Researcher: The target is a cyclic nucleotide-binding domain-containing protein from Anaerolineae, possibly just one domain of it, and the design is a 94-residue minibinder.

Target sequence: MAEIKDFLRQVEMFIGLSEAMLDEVAHLCQAVDYEADRIIVERNSPPAQLYLVQEGTVEIMTSSPGESSEVEPVVVTLGKGQSFGEMGLVDNGLRSATVKAITPTRLMAIDCARLRSLCETNTDLGYQVMRNIAADLSFKLRNRNLI

Starting binder: SSFFDLDDDDDDDPDDPLYNRHALRRRKIKELLKEIIKSPAGKKVYRVLKRIAEEGKEEDKEELQRLLSPDNKKVSKEVKIKAKIILSYFQVVV

A model of the two together, with the target as the first chain:
Amino acid sequence: MAEIKDFLRQVEMFIGLSEAMLDEVAHLCQAVDYEADRIIVERNSPPAQLYLVQEGTVEIMTSSPGESSEVEPVVVTLGKGQSFGEMGLVDNGLRSATVKAITPTRLMAIDCARLRSLCETNTDLGYQVMRNIAADLSFKLRNRNLI
Amino acid sequence: SSFFDLDDDDDDDPDDPLYNRHALRRRKIKELLKEIIKSPAGKKVYRVLKRIAEEGKEEDKEELQRLLSPDNKKVSKEVKIKAKIILSYFQVVV
Repeated sequence: MAEIKDFLRQVEMFIGLSEAMLDEVAHLCQAVDYEADRIIVERNSPPAQLYLVQEGTVEIMTSSPGESSEVEPVVVTLGKGQSFGEMGLVDNGLRSATVKAITPTRLMAIDCARLRSLCETNTDLGYQVMRNIAADLSFKLRNRNLI
Repeated sequence: SSFFDLDDDDDDDPDDPLYNRHALRRRKIKELLKEIIKSPAGKKVYRVLKRIAEEGKEEDKEELQRLLSPDNKKVSKEVKIKAKIILSYFQVVV
């Protein structure tokens, strides 16, 4: 539990949460390990969990390797402290991308429905989490021409 | 635009309501950059990133794509991964 909270303090989604709020989030975390090259999330699957990268590296691709290898995928690489799948917290749309481990990877998985329920019942926590998500999107939109 | 400047100690505004987010992100980017510059090829990647942030020229963005290409054997896989993680902080994932 204390090790999980230490990790959560490194995750931008949870910046500003009190110690009690971090405890509530930590209770929703499940550690999951993936070998390199394993698919974690398939495009077009229903959203169930969001993930936090505790160790290792993942790639996010707009197309599954087996669906259309000739399409130029949008590839984003994530490392320790970054998250993916959090849009399942915001809406119920199908997964927009496939996620694959490219090194041995440890993730913290959180059920989107449980975190959403927590955000709705603990509104100070919910405000901070949603503000952090919005701030990340705002930053990326403002800086979309940098890279 | 100082996200890629290792010499910059602190230009975050503590009165900015997003101060803690900027500080955390900046610290993570600096840690990755410090690892990248340990090799001569990594130093070149760093210089290109810095020029992109300062000048925004398309030719530098194209050079970065070439440096990080899987076909470029002069830049290690580890440096490519770290550079791509830095870039991810600026990329929207739908």

What is the site like?

Modeller: It spans the target's strand residues V76, T77 and Q82, a patch around E12, and the helix bearing R131 and F139, which leads into a tail ending at I147. The binder meets it mainly with helices 1 and 4 and both chain ends. Every structure and change in binding here is a computed prediction, unconfirmed by measurement. Each variant is built on the incumbent, the best design so far.

Researcher: Could N20L+K84N+I85H+L87M tighten the binder's hold?

Modeller: No, the predicted hold is far looser. In helix 4, I85 lies against target T77, L78 and G79; histidine trades that for hydrogen bonds to T77 and Q82. N84 adds a backbone bond to T77, M87 moves from target I147 to L146, and helix 1's L20 meets target I15. The new bonds may not repay the lost hydrophobic fit.

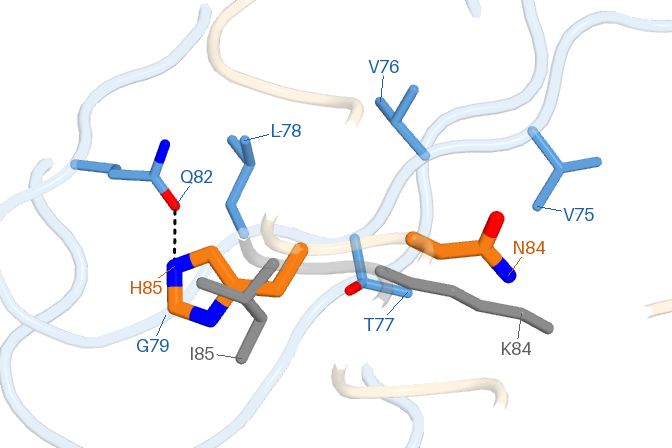
Binder swaps I85H and K84N near target T77, L78 and Q82, with old side chains gray, new ones orange and target residues blue. These views use one predicted model apiece and draw its polar contacts as dashes; the discussion ignores those that don't recur across predictions.

Researcher: What happens to binding with L18D+N20A+E55T+K77R?

Modeller: It probably improves, making this the incumbent. In helix 1, L18 rests on target A135, whereas aspartate forms a salt bridge with R131. Helix 4's R77 reaches the target's I102 backbone, which lysine does not. A20 only grazes the target, and T55 stays clear. The new polar contacts plausibly outweigh binder R21 losing its salt bridge to E12, though neither is isolated.

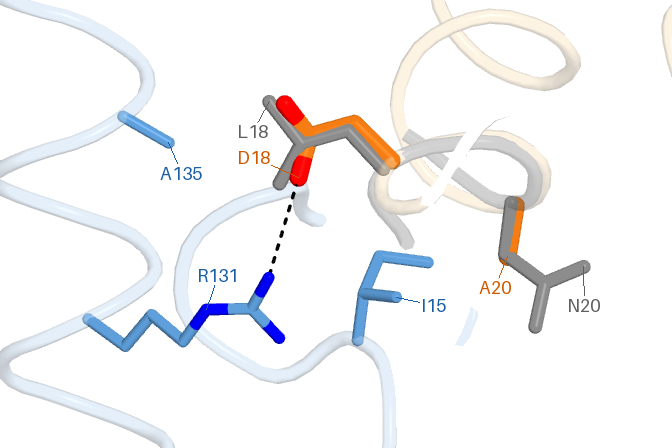
L18D and N20A with target I15, R131 and A135.

Researcher: Say whether H22E+K28Q raises binding.

Modeller: It does, by prediction, and both helix 1 swaps join the incumbent. Neutral Q28 hydrogen-bonds to the target's Q10 backbone, while E22 gives up a faint touch on F139. Binder P17 also settles against target G16 and Q128. The helix may sit better, but the contacts don't show which swap helps.

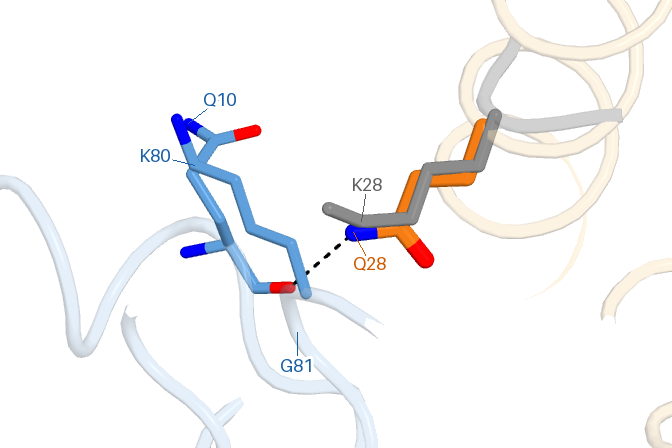
K28Q beside target Q10.

Researcher: Does F4N+R25L+I81A+V92E retain, exceed or fall short of the incumbent's binding?

Modeller: It falls far short in the prediction, with no reliable placement on the target. Binder F4, I81 and V92 normally supply hydrophobic contact with target I147, I102 and L141 respectively, and R25 pairs with target E12. Removing so much together may leave too little anchorage.

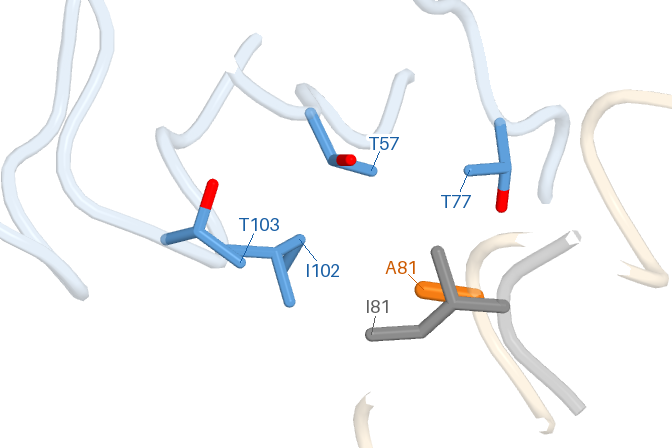
I81A with target T57 and I102.

Researcher: Could R25Q+I81Q give a tighter hold?

Modeller: No, a looser one is predicted. In helix 1, Q25 keeps target F139 but lacks the charge for the E12 salt bridge. In helix 4, polar Q81 merely skims target T57 and I102, where isoleucine nestles. Either loss could matter.

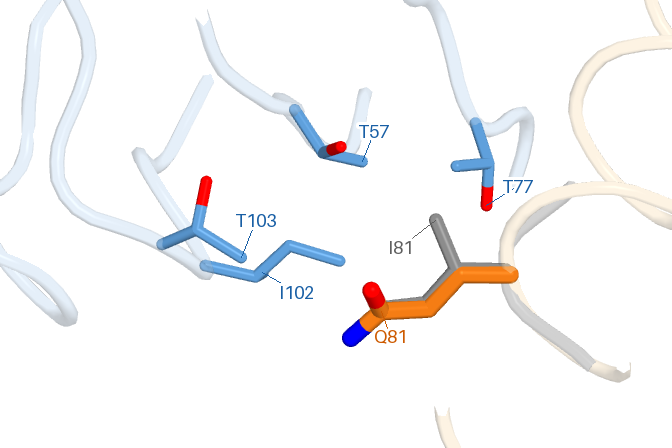
I81Q with target T57, T77 and I102.

Researcher: How does binding respond to Q28T+S88N+V93L+V94A?

Modeller: It probably deteriorates sharply. Helix 4's small S88 hydrogen-bonds to target Q82 and the T77 backbone; asparagine makes neither bond. Shorter T28 loses target Q10, and in the binder's tail L93 loses target I60. A94 keeps its backbone bond to target S96, which needs no particular side chain.

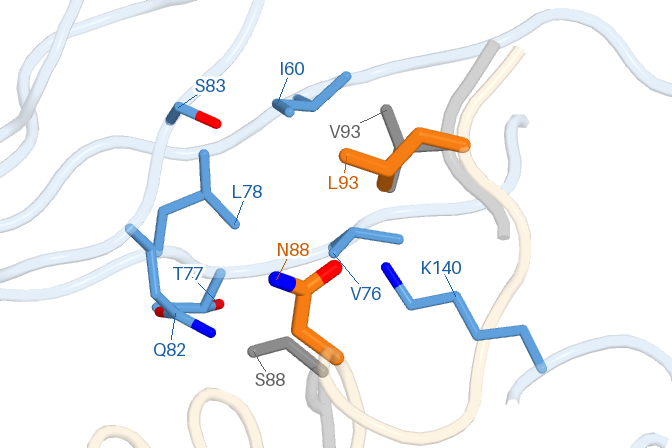
S88N and V93L with target I60, V76, T77 and Q82.

Researcher: Say whether R21W+Q91Y raises binding.

Modeller: It doesn't; predicted binding drops steeply. Helix 1's tryptophan spreads across target D136 and F139 but loses arginine's hydrogen bond to N132 and its contact with I15. In the tail, Y91 leaves target V76 for I147. Aromatic bulk seems a poor substitute for the original fit.

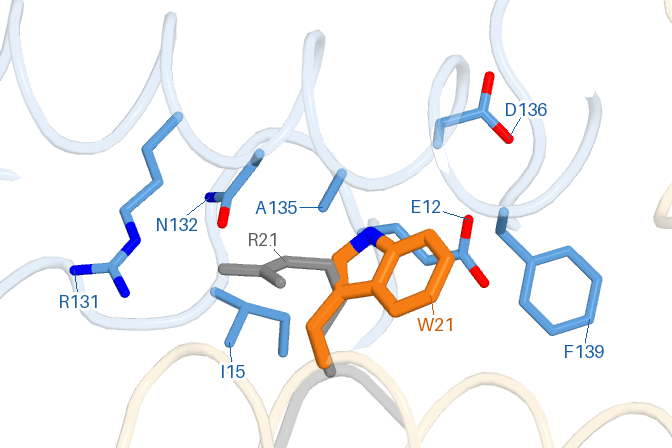
R21W with target I15, N132, D136 and F139.

Researcher: How does I52M+R77S+S88E+Y89Q compare with the incumbent?

Modeller: It is expected to fall well short. Helix 2's M52 gains contact with target L146, but helix 4 loses much more: S77 cannot reach target I102, E88 drops serine's hydrogen bonds, and Q89 only brushes the Q82 that tyrosine leans on.

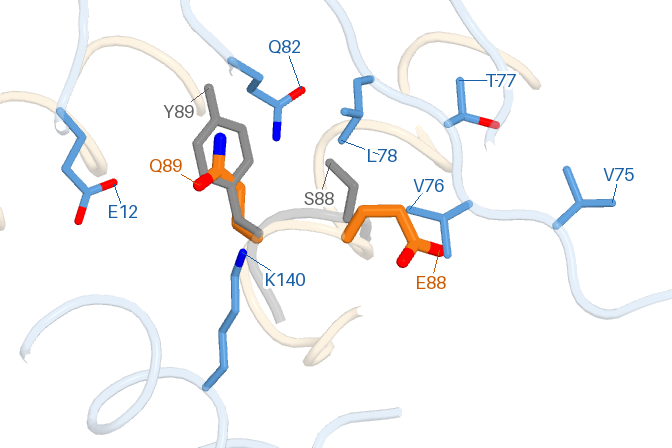
S88E and Y89Q with target V76, T77 and Q82.

Researcher: Could A20F+I85L strengthen the hold?

Modeller: No, the modelled hold is much looser. F20 gains contact with target I15, while L85 keeps T77 and L78 but loses G79. Isoleucine's branching may suit that strand better, or the ring may disturb helix 1; such modest contact changes leave the size of the drop unexplained.

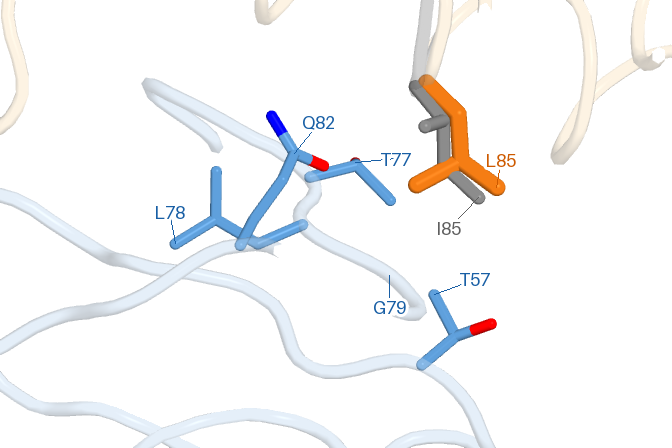
I85L with target T77, L78 and G79.

Researcher: What happens with R21K+I52V+Y89R+V92A?

Modeller: Binding probably deteriorates greatly. K21 keeps the charge yet holds only target I15, losing E12, N132 and A135, so arginine's broad, hydrogen-bonding tip may matter. In the tail, smaller A92 loses target L141. R89 still meets target Q82, and V52 remains peripheral.

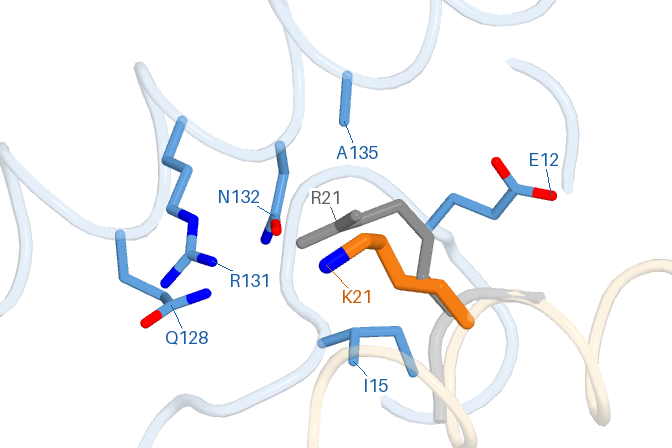
R21K with target E12, I15, N132 and A135.

Researcher: Say whether K84V+Y89F raises binding.

Modeller: It doesn't; the prediction is far lower. Both helix 4 positions keep their partners, target T77 and Q82, although binder I81 slips off I102. Valine favors helices less than lysine, and phenylalanine lacks tyrosine's hydroxyl, but the contacts don't settle the cause.

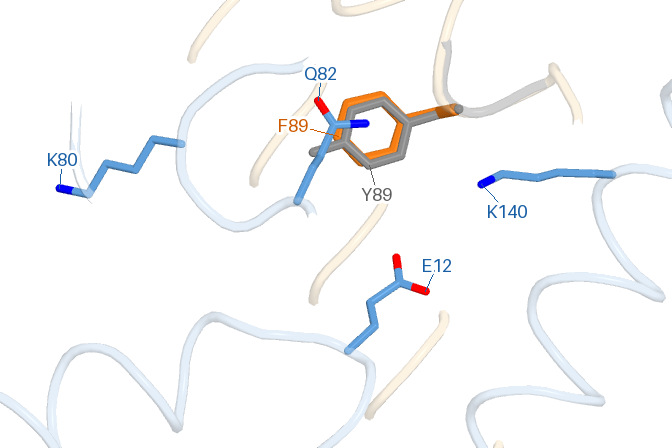
Y89F beside target Q82.

Researcher: Does I85V+Y89R+F90P+V92S retain, exceed or fall short of the incumbent's binding?

Modeller: It falls far short, as computed. V85 keeps isoleucine's partners, and R89 gains a salt bridge to target E12. However, P90 loses target L146 and may distort the end of helix 4, while polar S92 lets go of target K140 and L141.

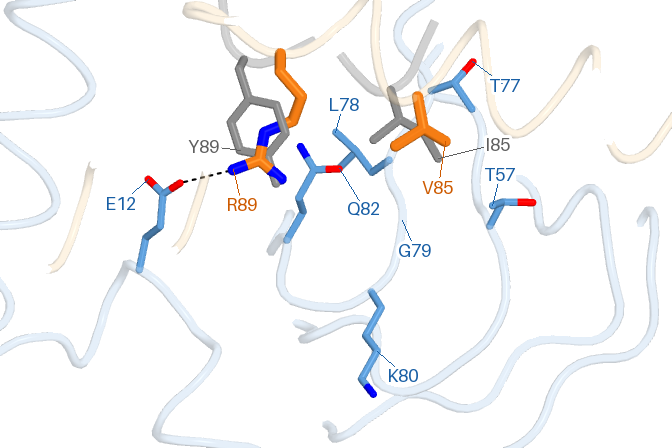
I85V and Y89R with target E12, T77, L78 and Q82.

Researcher: Could D18Y+I52W+S88Y+V92W grip more tightly?

Modeller: No, the predicted grip is far weaker. Y18 forfeits the salt bridge to target R131, and W52 finds no lasting partner. Y88 bonds to target K140 instead of T77 and Q82, while W92 moves over to L146 and I147. The rings may be too large for the original arrangement.

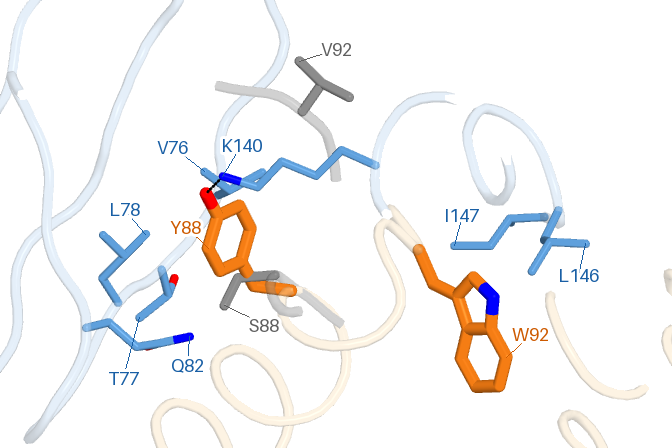
S88Y and V92W with target Q82, K140, L146 and I147.

Researcher: What becomes of binding with F4Y+K61D+L87R+Y89L?

Modeller: It probably deteriorates badly, and the binder shifts position. F4 in the opening loop, K61 in helix 3 and L87 in helix 4 all touch target I147, and K61 also bonds to the N145 backbone. Their more polar or shorter replacements lose all of this, apparently releasing the target's tail. L89 stays against target Q82.

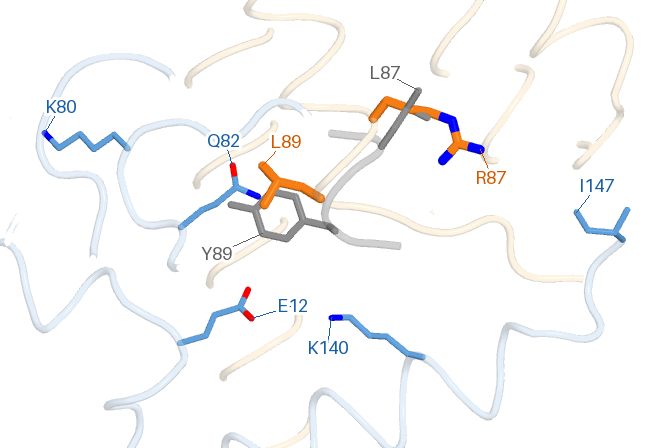
Y89L and L87R with target Q82 and I147.

Researcher: Say whether R25H+Q91L raises binding.

Modeller: It doesn't; modelled binding falls a long way. H25 still touches target F139, but offers E12 a hydrogen bond in place of a salt bridge. L91 keeps target V76 and adds I147. As with R25Q, losing the positive charge is a plausible cost.

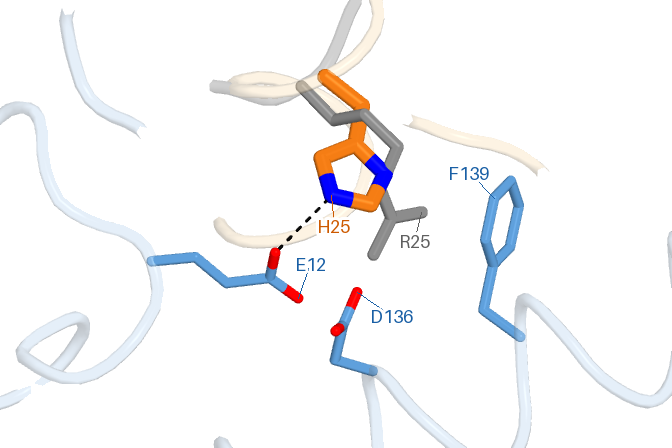
R25H with target E12 and F139.

Researcher: Where does E78D+V92L stand against the incumbent?

Modeller: It roughly retains the predicted binding, so the incumbent stays. Helix 4's position 78 has no stable target contact with either acid. L92 loses target L141 but still lies along K140, suggesting that another mid-sized hydrophobic side chain can serve.

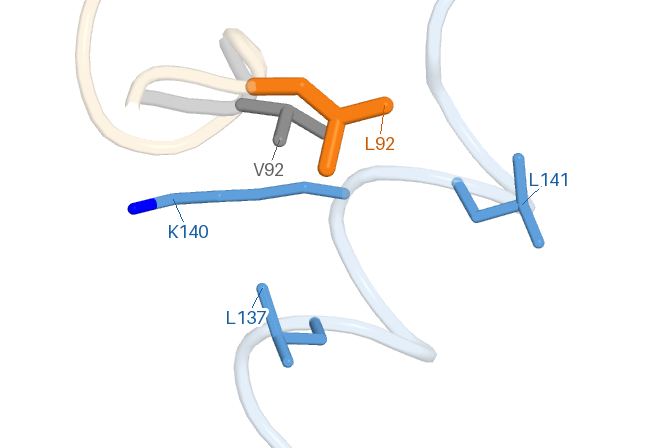
V92L with target K140 and L141.

Researcher: Could K61H+S88W give a tighter hold?

Modeller: No, a much looser hold is expected. H61 moves its hydrogen bond from the target's N145 backbone to that of I147. W88 covers target V76 and L78 but loses serine's bonds, and binder Q91 and V92 change partners, perhaps through crowding.

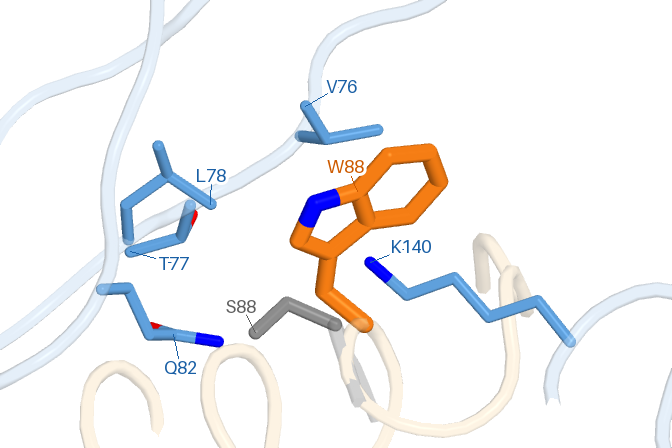
S88W with target V76, T77, L78 and Q82.

Researcher: Which design comes out best overall?

Modeller: The one carrying L18D+N20A+H22E+K28Q+E55T+K77R, which has a confidently modelled interface and better predicted binding than the start.

Final binder: SSFFDLDDDDDDDPDDPDYAREALRRRQIKELLKEIIKSPAGKKVYRVLKRIAETGKEEDKEELQRLLSPDNKKVSREVKIKAKIILSYFQVVV

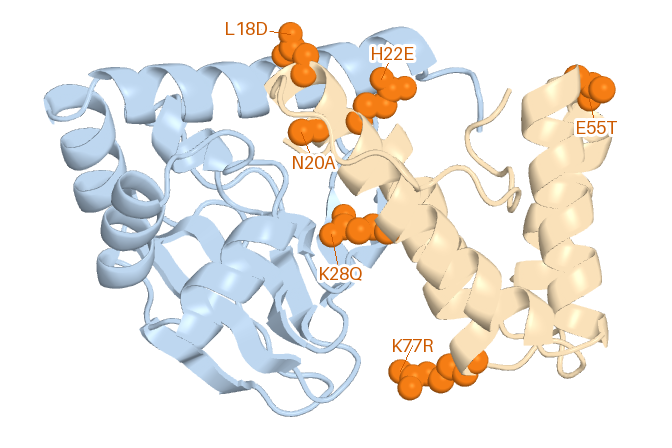
The final complex, with the target pale blue, the binder pale orange and side chains that differ from the start as orange spheres.

Researcher: What does this target want from a binder?

Modeller: Swaps come in groups, so each preference is an inference. On helix 1, the predictions favor an acid at 18 for target R131, arginine at 21 for N132 and at 25 for E12, and glutamine at 28 for the Q10 backbone.

On helix 4, they favor arginine at 77, isoleucines at 81 and 85, serine at 88 and tyrosine at 89, facing the target around I102, T77 and Q82. Binder F3, F4, K61, L87 and F90 hold the target's tail, with valine or leucine at 92 against K140 and V93 against I60 and V76.

They disfavor enlarging S88, since every larger residue tried loses its hydrogen bonds to T77 and Q82. They also argue against removing the charge at 25, making the hydrophobic anchors polar, or adding aromatic bulk at the cost of an existing hydrogen bond or salt bridge.